Engineer: This site mixes charged side chains with exposed hydrocarbon and backbone, so a binder has to cover greasy patches without stranding polar groups away from water. How does a nanobody manage that on this Fe2OG dioxygenase domain-containing protein from Flavobacteriaceae?

The target sequence is: MEKVFQDITDFERKKQDFKKIGYIKFTSFFMKETFSSLLKESNTLLESHAKRKDFQMEETNNSPRKISTVSGHVIQEESKFITELYNNESLIEFLEELSGVKLYITPDISDRHAIHKLHKKNDVHGGHIDTYPFVLITCLEAPTEDGGGELEFVPYSTNLDDLGTKKSIIDAIKTGDSYFMHAGMSVHRVLPLRENTNRTVLVFTYADEISKDIKLSYSTDQLYN

The starting nanobody is: QVQLQESGGGLVQTGGSLRLSCKASGRTDGIEPMAWSRQAPGKQREFVASILLNFDITYYSGSVKGRFTVSRDNAKETVYLQMNDLKPEDSAVYYCAATKDLYSLRDLDEYEYWGRGTQVTVSS

A model of the two together, with the target as the first chain:
Amino acid sequence: MEKVFQDITDFERKKQDFKKIGYIKFTSFFMKETFSSLLKESNTLLESHAKRKDFQMEETNNSPRKISTVSGHVIQEESKFITELYNNESLIEFLEELSGVKLYITPDISDRHAIHKLHKKNDVHGGHIDTYPFVLITCLEAPTEDGGGELEFVPYSTNLDDLGTKKSIIDAIKTGDSYFMHAGMSVHRVLPLRENTNRTVLVFTYADEISKDIKLSYSTDQLYN
Amino acid sequence: QVQLQESGGGLVQTGGSLRLSCKASGRTDGIEPMAWSRQAPGKQREFVASILLNFDITYYSGSVKGRFTVSRDNAKETVYLQMNDLKPEDSAVYYCAATKDLYSLRDLDEYEYWGRGTQVTVSS
């Protein structure tokens, strides 16, 4: 079958780096044709199915959400391409080798593969940890330089109060880049947009042995309906 | 055990540019991050910029953001500070620092290893 992501140079070092901070970024991760198809399909899904969510999440100490989403359920029904990529054996095996953990598709379909979009000044995805431990995030459209929307996380801390402190790591992603994160053990947020600009990401979420039987993410109802 | 050597300081006119280098040697395995600080006479040492070497993630103080760029070479042995649009208030001794403690990225008090510094003087 067609190769979907690039060969990763210096893989053993990247594996050690991932273990150290629960985060690694890959420049232009997917092959050009795969990324072009992801972008085209995701834009169609956003145009037809995006839902705007403005709320504070009680489970995360009322941290704000000002975000547009396309649920994993919609993606599974409307995009065979994205669904098959999420289930791609070579991709999953790569992520298992990178993390050193056996990965499983999530029982919660809405959280498997979702699209998240910020587009207005002050749009935000507030501080949280995920129900399922691992995410691969692909940047479909990055905000303008200095436009906000950076990822902030604290390696292996589940304390929401560590966000916004000197303990945190802040990283911006560029269109076409992907990052892999231990989002179940590291508090994280997407910082507010500082201007009207787009931050669009495709979110692939994977379970581990402990979480493979959790049927519903705590965030699904409010983020995806 | 880790030695840091800065270079590239000097005298430059307002609006000019300068590029500082910091080479790490000795027992450098596990160093992450590396940072630049500066201290003007009679002032406290202040954070300028830092980089996570293996992740190429950078941070800047508000006073230098947009004018200064921190980077590193492919071997991760040298960190650079490109300083553009220099102002008289940028005049200081610039110090390179490093630590093996990831959680102390922007907290200069947590940095274990320090260079001897290089003088930057920006004239009017």

Analyst: It approaches mainly through CDR2 and CDR3. All structures and binding effects here are computed, and none has been tested by experiment. Numbering runs sequentially along each chain, without an antibody scheme.

Engineer: Take F55Y in the binder's CDR2, where the phenylalanine rests against target D17, I21 and I24.

Analyst: Predicted binding is stronger, and this variant becomes the parent. Y55 still lies against D17 and I21 and adds a hydrogen bond to the D17 backbone, while binder N54 also bonds to D17. Tyrosine probably suits this helix because it offers both a ring and a hydrogen-bond donor.

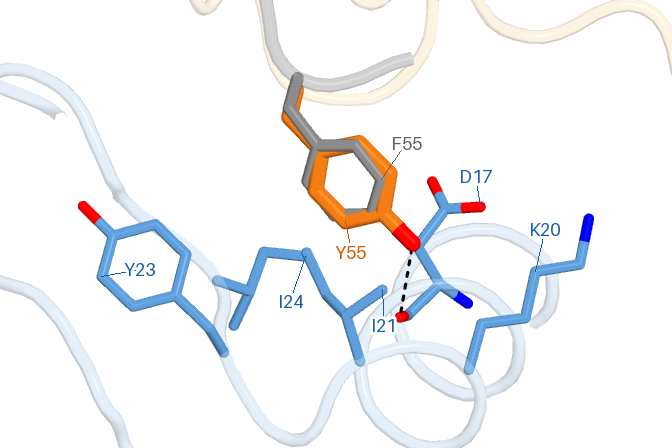
F55Y near target D17, K20 and I21, with the old side chain gray, the new one orange and target residues blue. Only one of the repeated predictions is pictured each time, with dashes for its possible hydrogen bonds; the description keeps to bonds found in a majority of the models.

Engineer: What about P33A/Y55F/T99V? Binder P33 in CDR1 and T99 in CDR3 have no steady target contact, while Y55 has that backbone bond.

Analyst: It is predicted to bind far more weakly, with no reliable placement on the target. Phenylalanine was compatible with docking in the starting design, so the other changes may disturb the loops, but their effects cannot be separated.

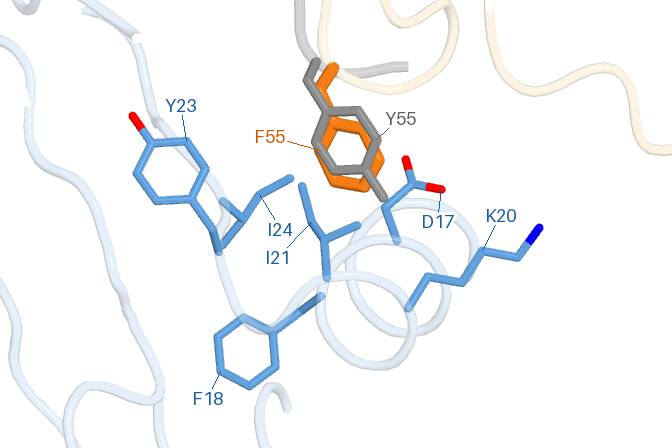
Y55F beside target D17, F18, I21 and I24.

Engineer: And Y55H, replacing the tyrosine against target D17 and I21 with a smaller ring?

Analyst: Predicted binding is weaker. H55 bonds to the backbones of target D17 and Y23 and touches I21 and I24, and binder R106 gains a bond to target S168. These contacts do not explain the loss, though histidine may pay more to leave water.

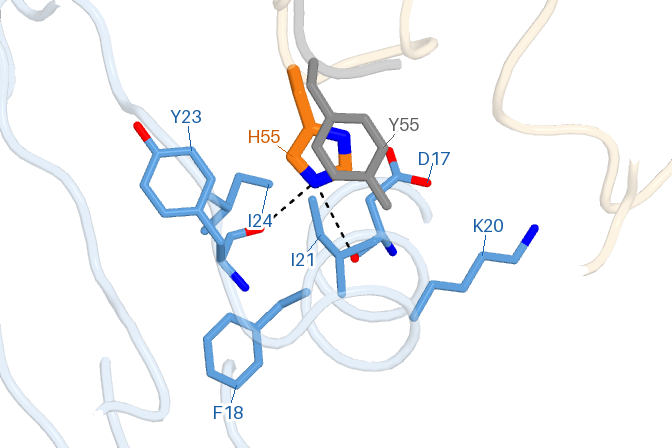
Y55H among target D17, I21, Y23 and I24.

Engineer: In CDR3, L105 makes no lasting contact with the target. What does L105K do?

Analyst: This variant is predicted to bind more tightly and becomes the parent. K105 hydrogen-bonds to the backbones of target K166 and S168. Lysine looks unsuited to a lysine-rich loop, but its amine can donate to backbone carbonyls, which likely explains the gain. Elsewhere, binder D56's backbone bonds to target K25, binder K65 meets target D146 and binder Y103 meets target K167, while N54 loses its bond to D17.

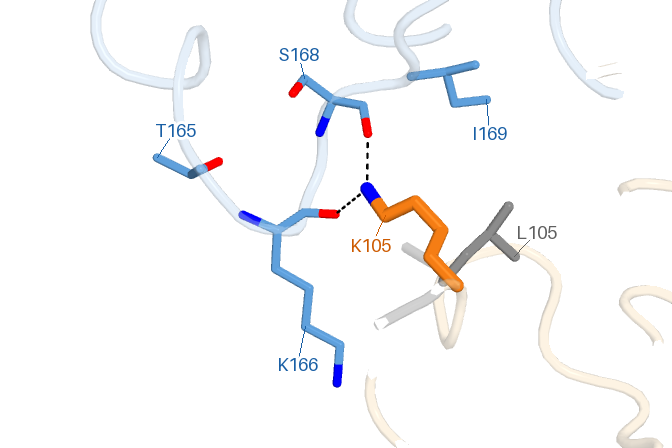
L105K alongside target T165, K166, S168 and I169.

Engineer: Does another lysine fit nearby, with Y103K? That CDR3 tyrosine lies against target K167 and I169.

Analyst: The change makes predicted binding weaker. K103 only grazes target K166 and K167, and the bond from binder D56 to target K25 disappears. A flexible, positive chain is probably a poor substitute for a broad ring covering isoleucine and the hydrocarbon stem of lysine.

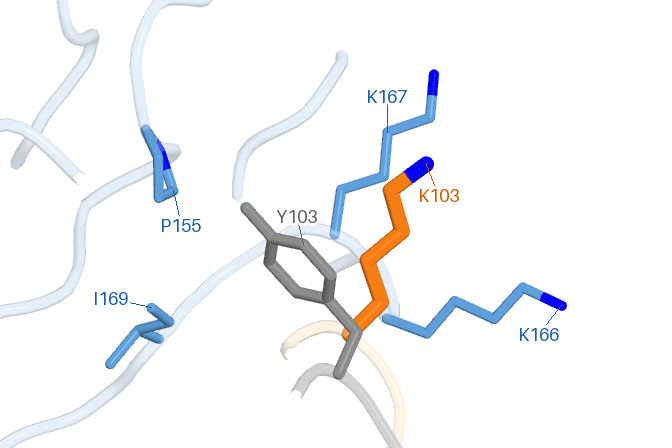
Y103K near target P155, K166, K167 and I169.

Engineer: Then Y103A, which removes the ring from target K167 and I169 without adding charge?

Analyst: It is also predicted to bind more weakly. A103 scarcely reaches K166 and K167, the D56 bond goes, and binder K105 loses its bond to the K166 backbone. Charge repulsion cannot explain this result, which points to lost packing as the shared problem.

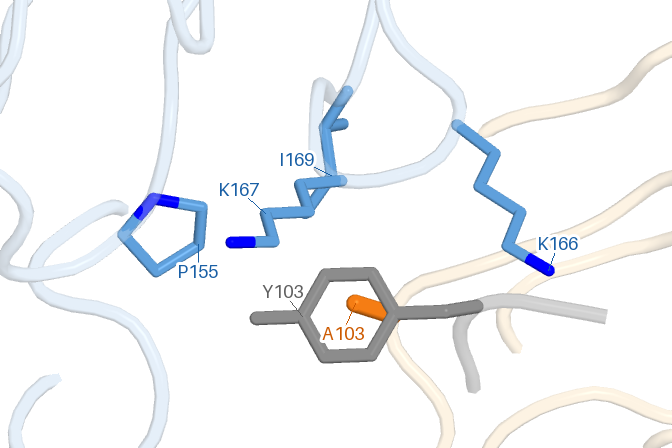
Y103A with target P155, K166, K167 and I169.

Engineer: Binder I57 in CDR2 nestles against target Y23, I169 and D171. How does I57L fare?

Analyst: Predicted binding is much weaker, and no dependable complex emerges. Leucine has the same atoms but branches farther from the backbone. This spot on the target's strands may require isoleucine's shape, or its preference for an extended backbone.

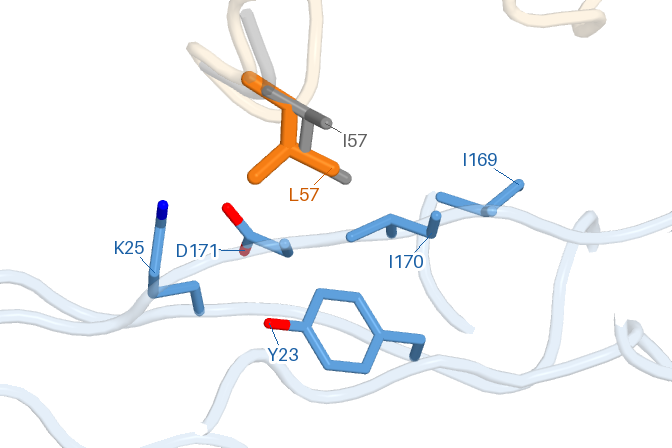
I57L laid onto the parent's pose, near target Y23, I169 and D171.

Engineer: Consider E32D/P33V/S104A, with two changes in CDR1 and one in CDR3. None of the old residues touches the target consistently.

Analyst: Together they give stronger predicted binding, and all three enter the parent. D32 forms a salt bridge with target K20, while V33 and A104 make no steady contact. Binder N54 regains its bond to target D17, and D56 loses its bond to K25. The shorter acid may position its charge better, but the other changes could contribute by shaping the loops.

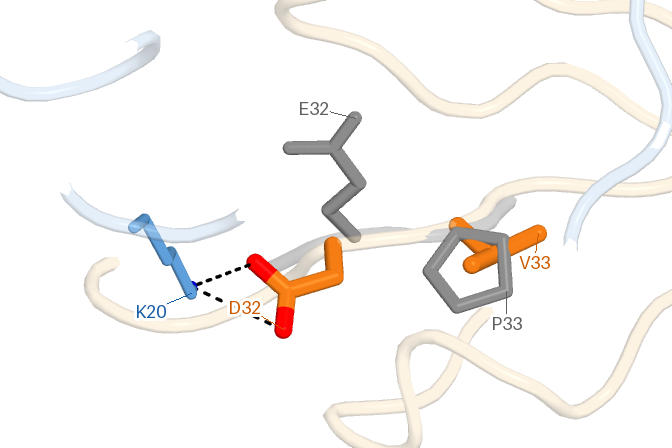
E32D and P33V shown with target K20.

Engineer: What happens with N54V? This CDR2 asparagine now hydrogen-bonds to target R13 and D17 and sits against D17.

Analyst: The variant is predicted to bind much more weakly, and its position on the target is uncertain. An amide can both accept and donate hydrogen bonds, which suits an arginine and an aspartate. Valine's side chain does neither, and its branching may also strain the loop.

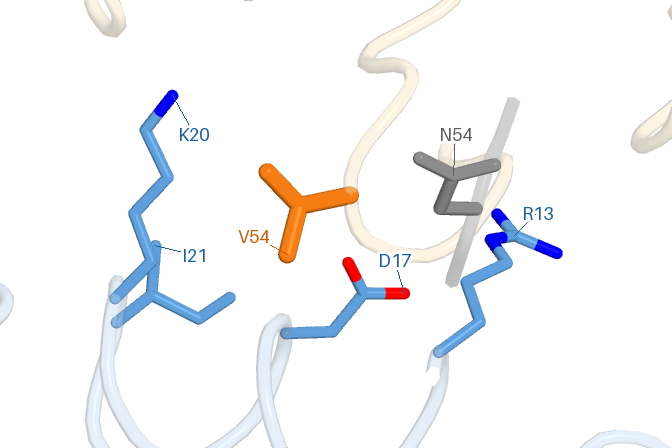
N54V facing target R13, D17, K20 and I21.

Engineer: Would I57H suit the spot where isoleucine meets target Y23, I169 and D171?

Analyst: Far weaker binding is predicted, again without a trustworthy docking. Histidine could in principle pair with D171, but it is flat and polar. Taken with leucine, this suggests that the position depends on a particular nonpolar shape.

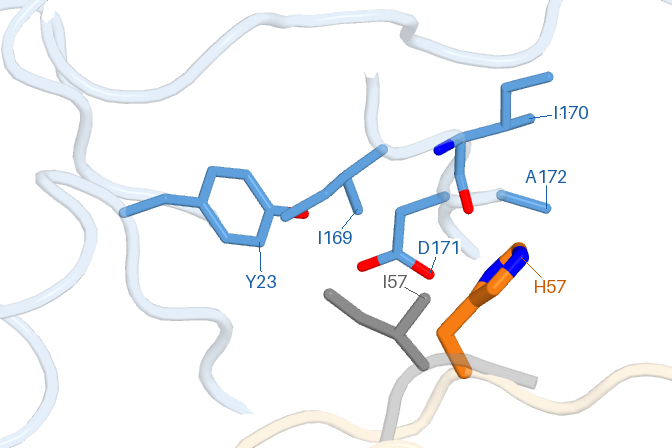
I57H near target Y23, I169, I170 and D171.

Engineer: How does Y103A behave in the current parent, with D32, V33 and A104 present? The tyrosine still covers target K167 and I169.

Analyst: Predicted binding is weaker here too. A103 just brushes target K166. Binder K105 gains contact with I169, but apparently that cannot replace the ring.

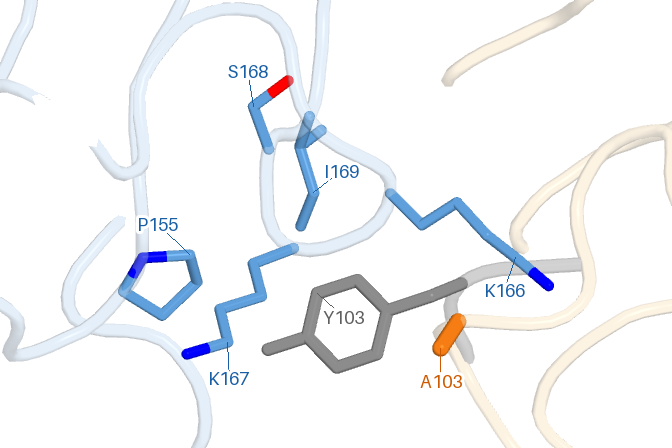
Y103A beside target K166, K167, S168 and I169.

Engineer: What about D101E/Y103S/A104L in CDR3? D101 has a salt bridge to target K166, Y103 covers K167 and I169, and A104 has no regular partner.

Analyst: This combination is predicted to bind more weakly. E101 loses the salt bridge despite keeping the charge, S103 hardly touches K166, and L104 finds no steady contact. Removing the ring could be enough, as the alanine variants suggest, so the cost of the other changes is unknown.

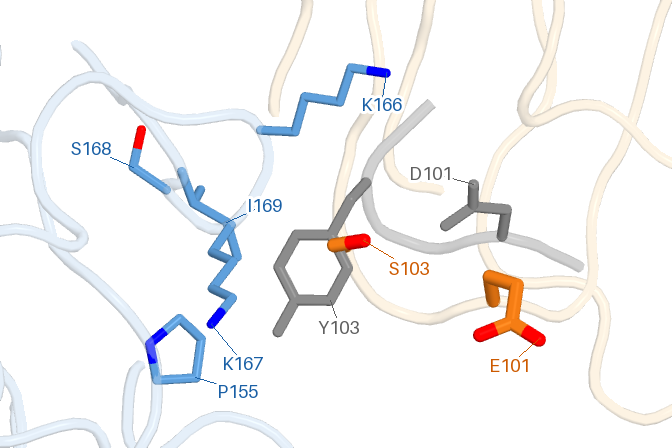
Y103S and D101E near target K166, K167 and I169.

Engineer: Take D32E/Y55P/Y103E. D32 pairs with target K20, Y55 engages D17 and I21, and Y103 lies on K167 and I169.

Analyst: Predicted binding is far weaker, and the nanobody shifts. E32 only skims K20, and P55 rests on target Y23. E103 contacts K167 and forms a salt bridge with K166, while binder L102 settles against I169. In CDR2, N54 loses its bond to D17, I57 leaves Y23, and Y59 loses its bond to the target's I170 backbone. The new ion pair seems unable to offset this disruption, though no single change can be blamed.

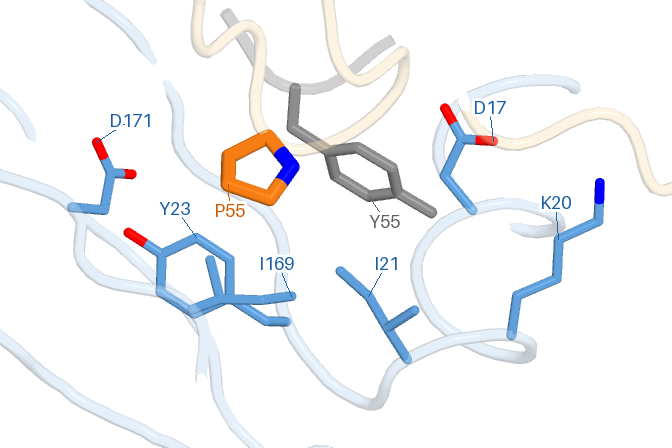
Y55P with target D17, I21, Y23 and I169.

Engineer: And I57P/Y103M/E110L? I57 meets target Y23, I169 and D171, Y103 meets K167 and I169, and E110 in CDR3 lightly touches K166.

Analyst: These changes yield much weaker predicted binding and no credible bound arrangement. Proline is a plausible cause, since it constrains the backbone at an already sensitive position. The result says little about methionine at 103 or leucine at 110 individually.

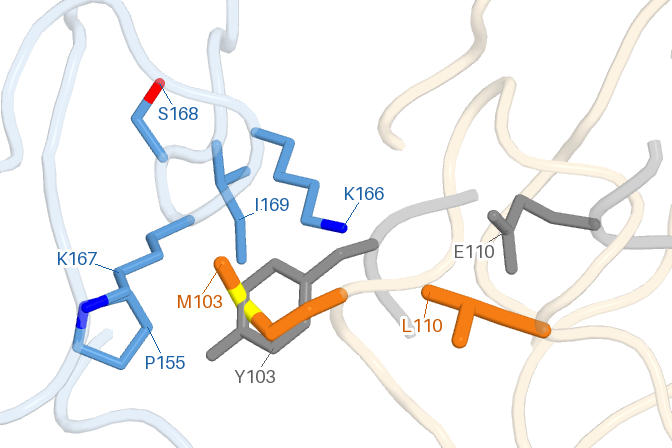
Y103M and E110L near target P155, K166, K167 and I169.

Engineer: L102 in CDR3 makes only glancing contact with target K20, I21 and I169. What does L102S do?

Analyst: It is predicted to bind more weakly. S102 retains just a faint contact with K20, although binder Y59 gains packing against target I170. Leucine may shelter the two isoleucines or support its own loop more than its light contacts suggest.

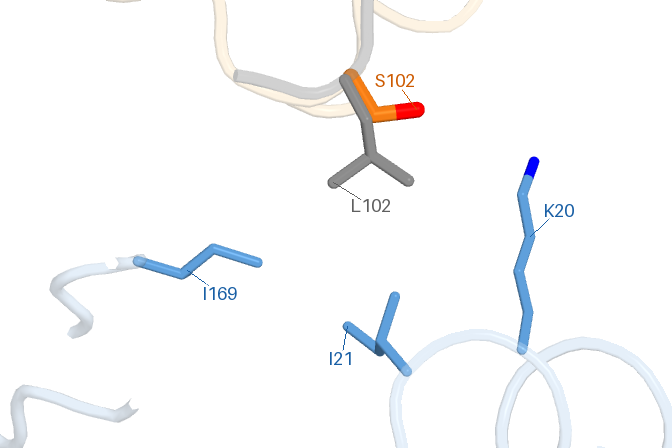
L102S near target K20, I21 and I169.

Engineer: Which design comes out best overall?

Analyst: The parent carrying E32D/P33V/F55Y/S104A/L105K. Its predicted binding is far stronger than the starting design's, and its interface is modeled with confidence.

Its sequence is: QVQLQESGGGLVQTGGSLRLSCKASGRTDGIDVMAWSRQAPGKQREFVASILLNYDITYYSGSVKGRFTVSRDNAKETVYLQMNDLKPEDSAVYYCAATKDLYAKRDLDEYEYWGRGTQVTVSS

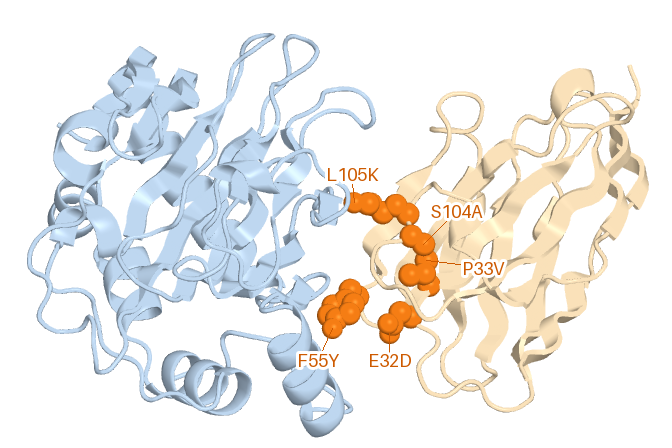
The final complex, with the target pale blue, the binder pale orange and side chains that differ from the start as orange spheres.

Engineer: So what does this target want from a binder?

Analyst: Along the target helix, the predictions favor an amide at binder 54 for R13 and D17, and tyrosine at 55 for I21 and the D17 backbone. On the strands, they favor isoleucine at 57 against Y23, I169 and D171, with Y59 bonding to the I170 backbone. At the lysine-rich loop, they favor tyrosine at 103 over K167 and I169, lysine at 105 for the K166 and S168 backbones, and leucine nearby at 102.

Binder D32 and D101 pair with target K20 and K166, though neither is tested alone. In the framework, K65 pairs with target D146 despite the nearby positive R194, and the G66 backbone bonds to target E145.

The predictions argue most strongly against replacing I57 or putting valine at 54. They also disfavor histidine at 55, serine at 102, and trading the ring at 103 for a small or positive side chain.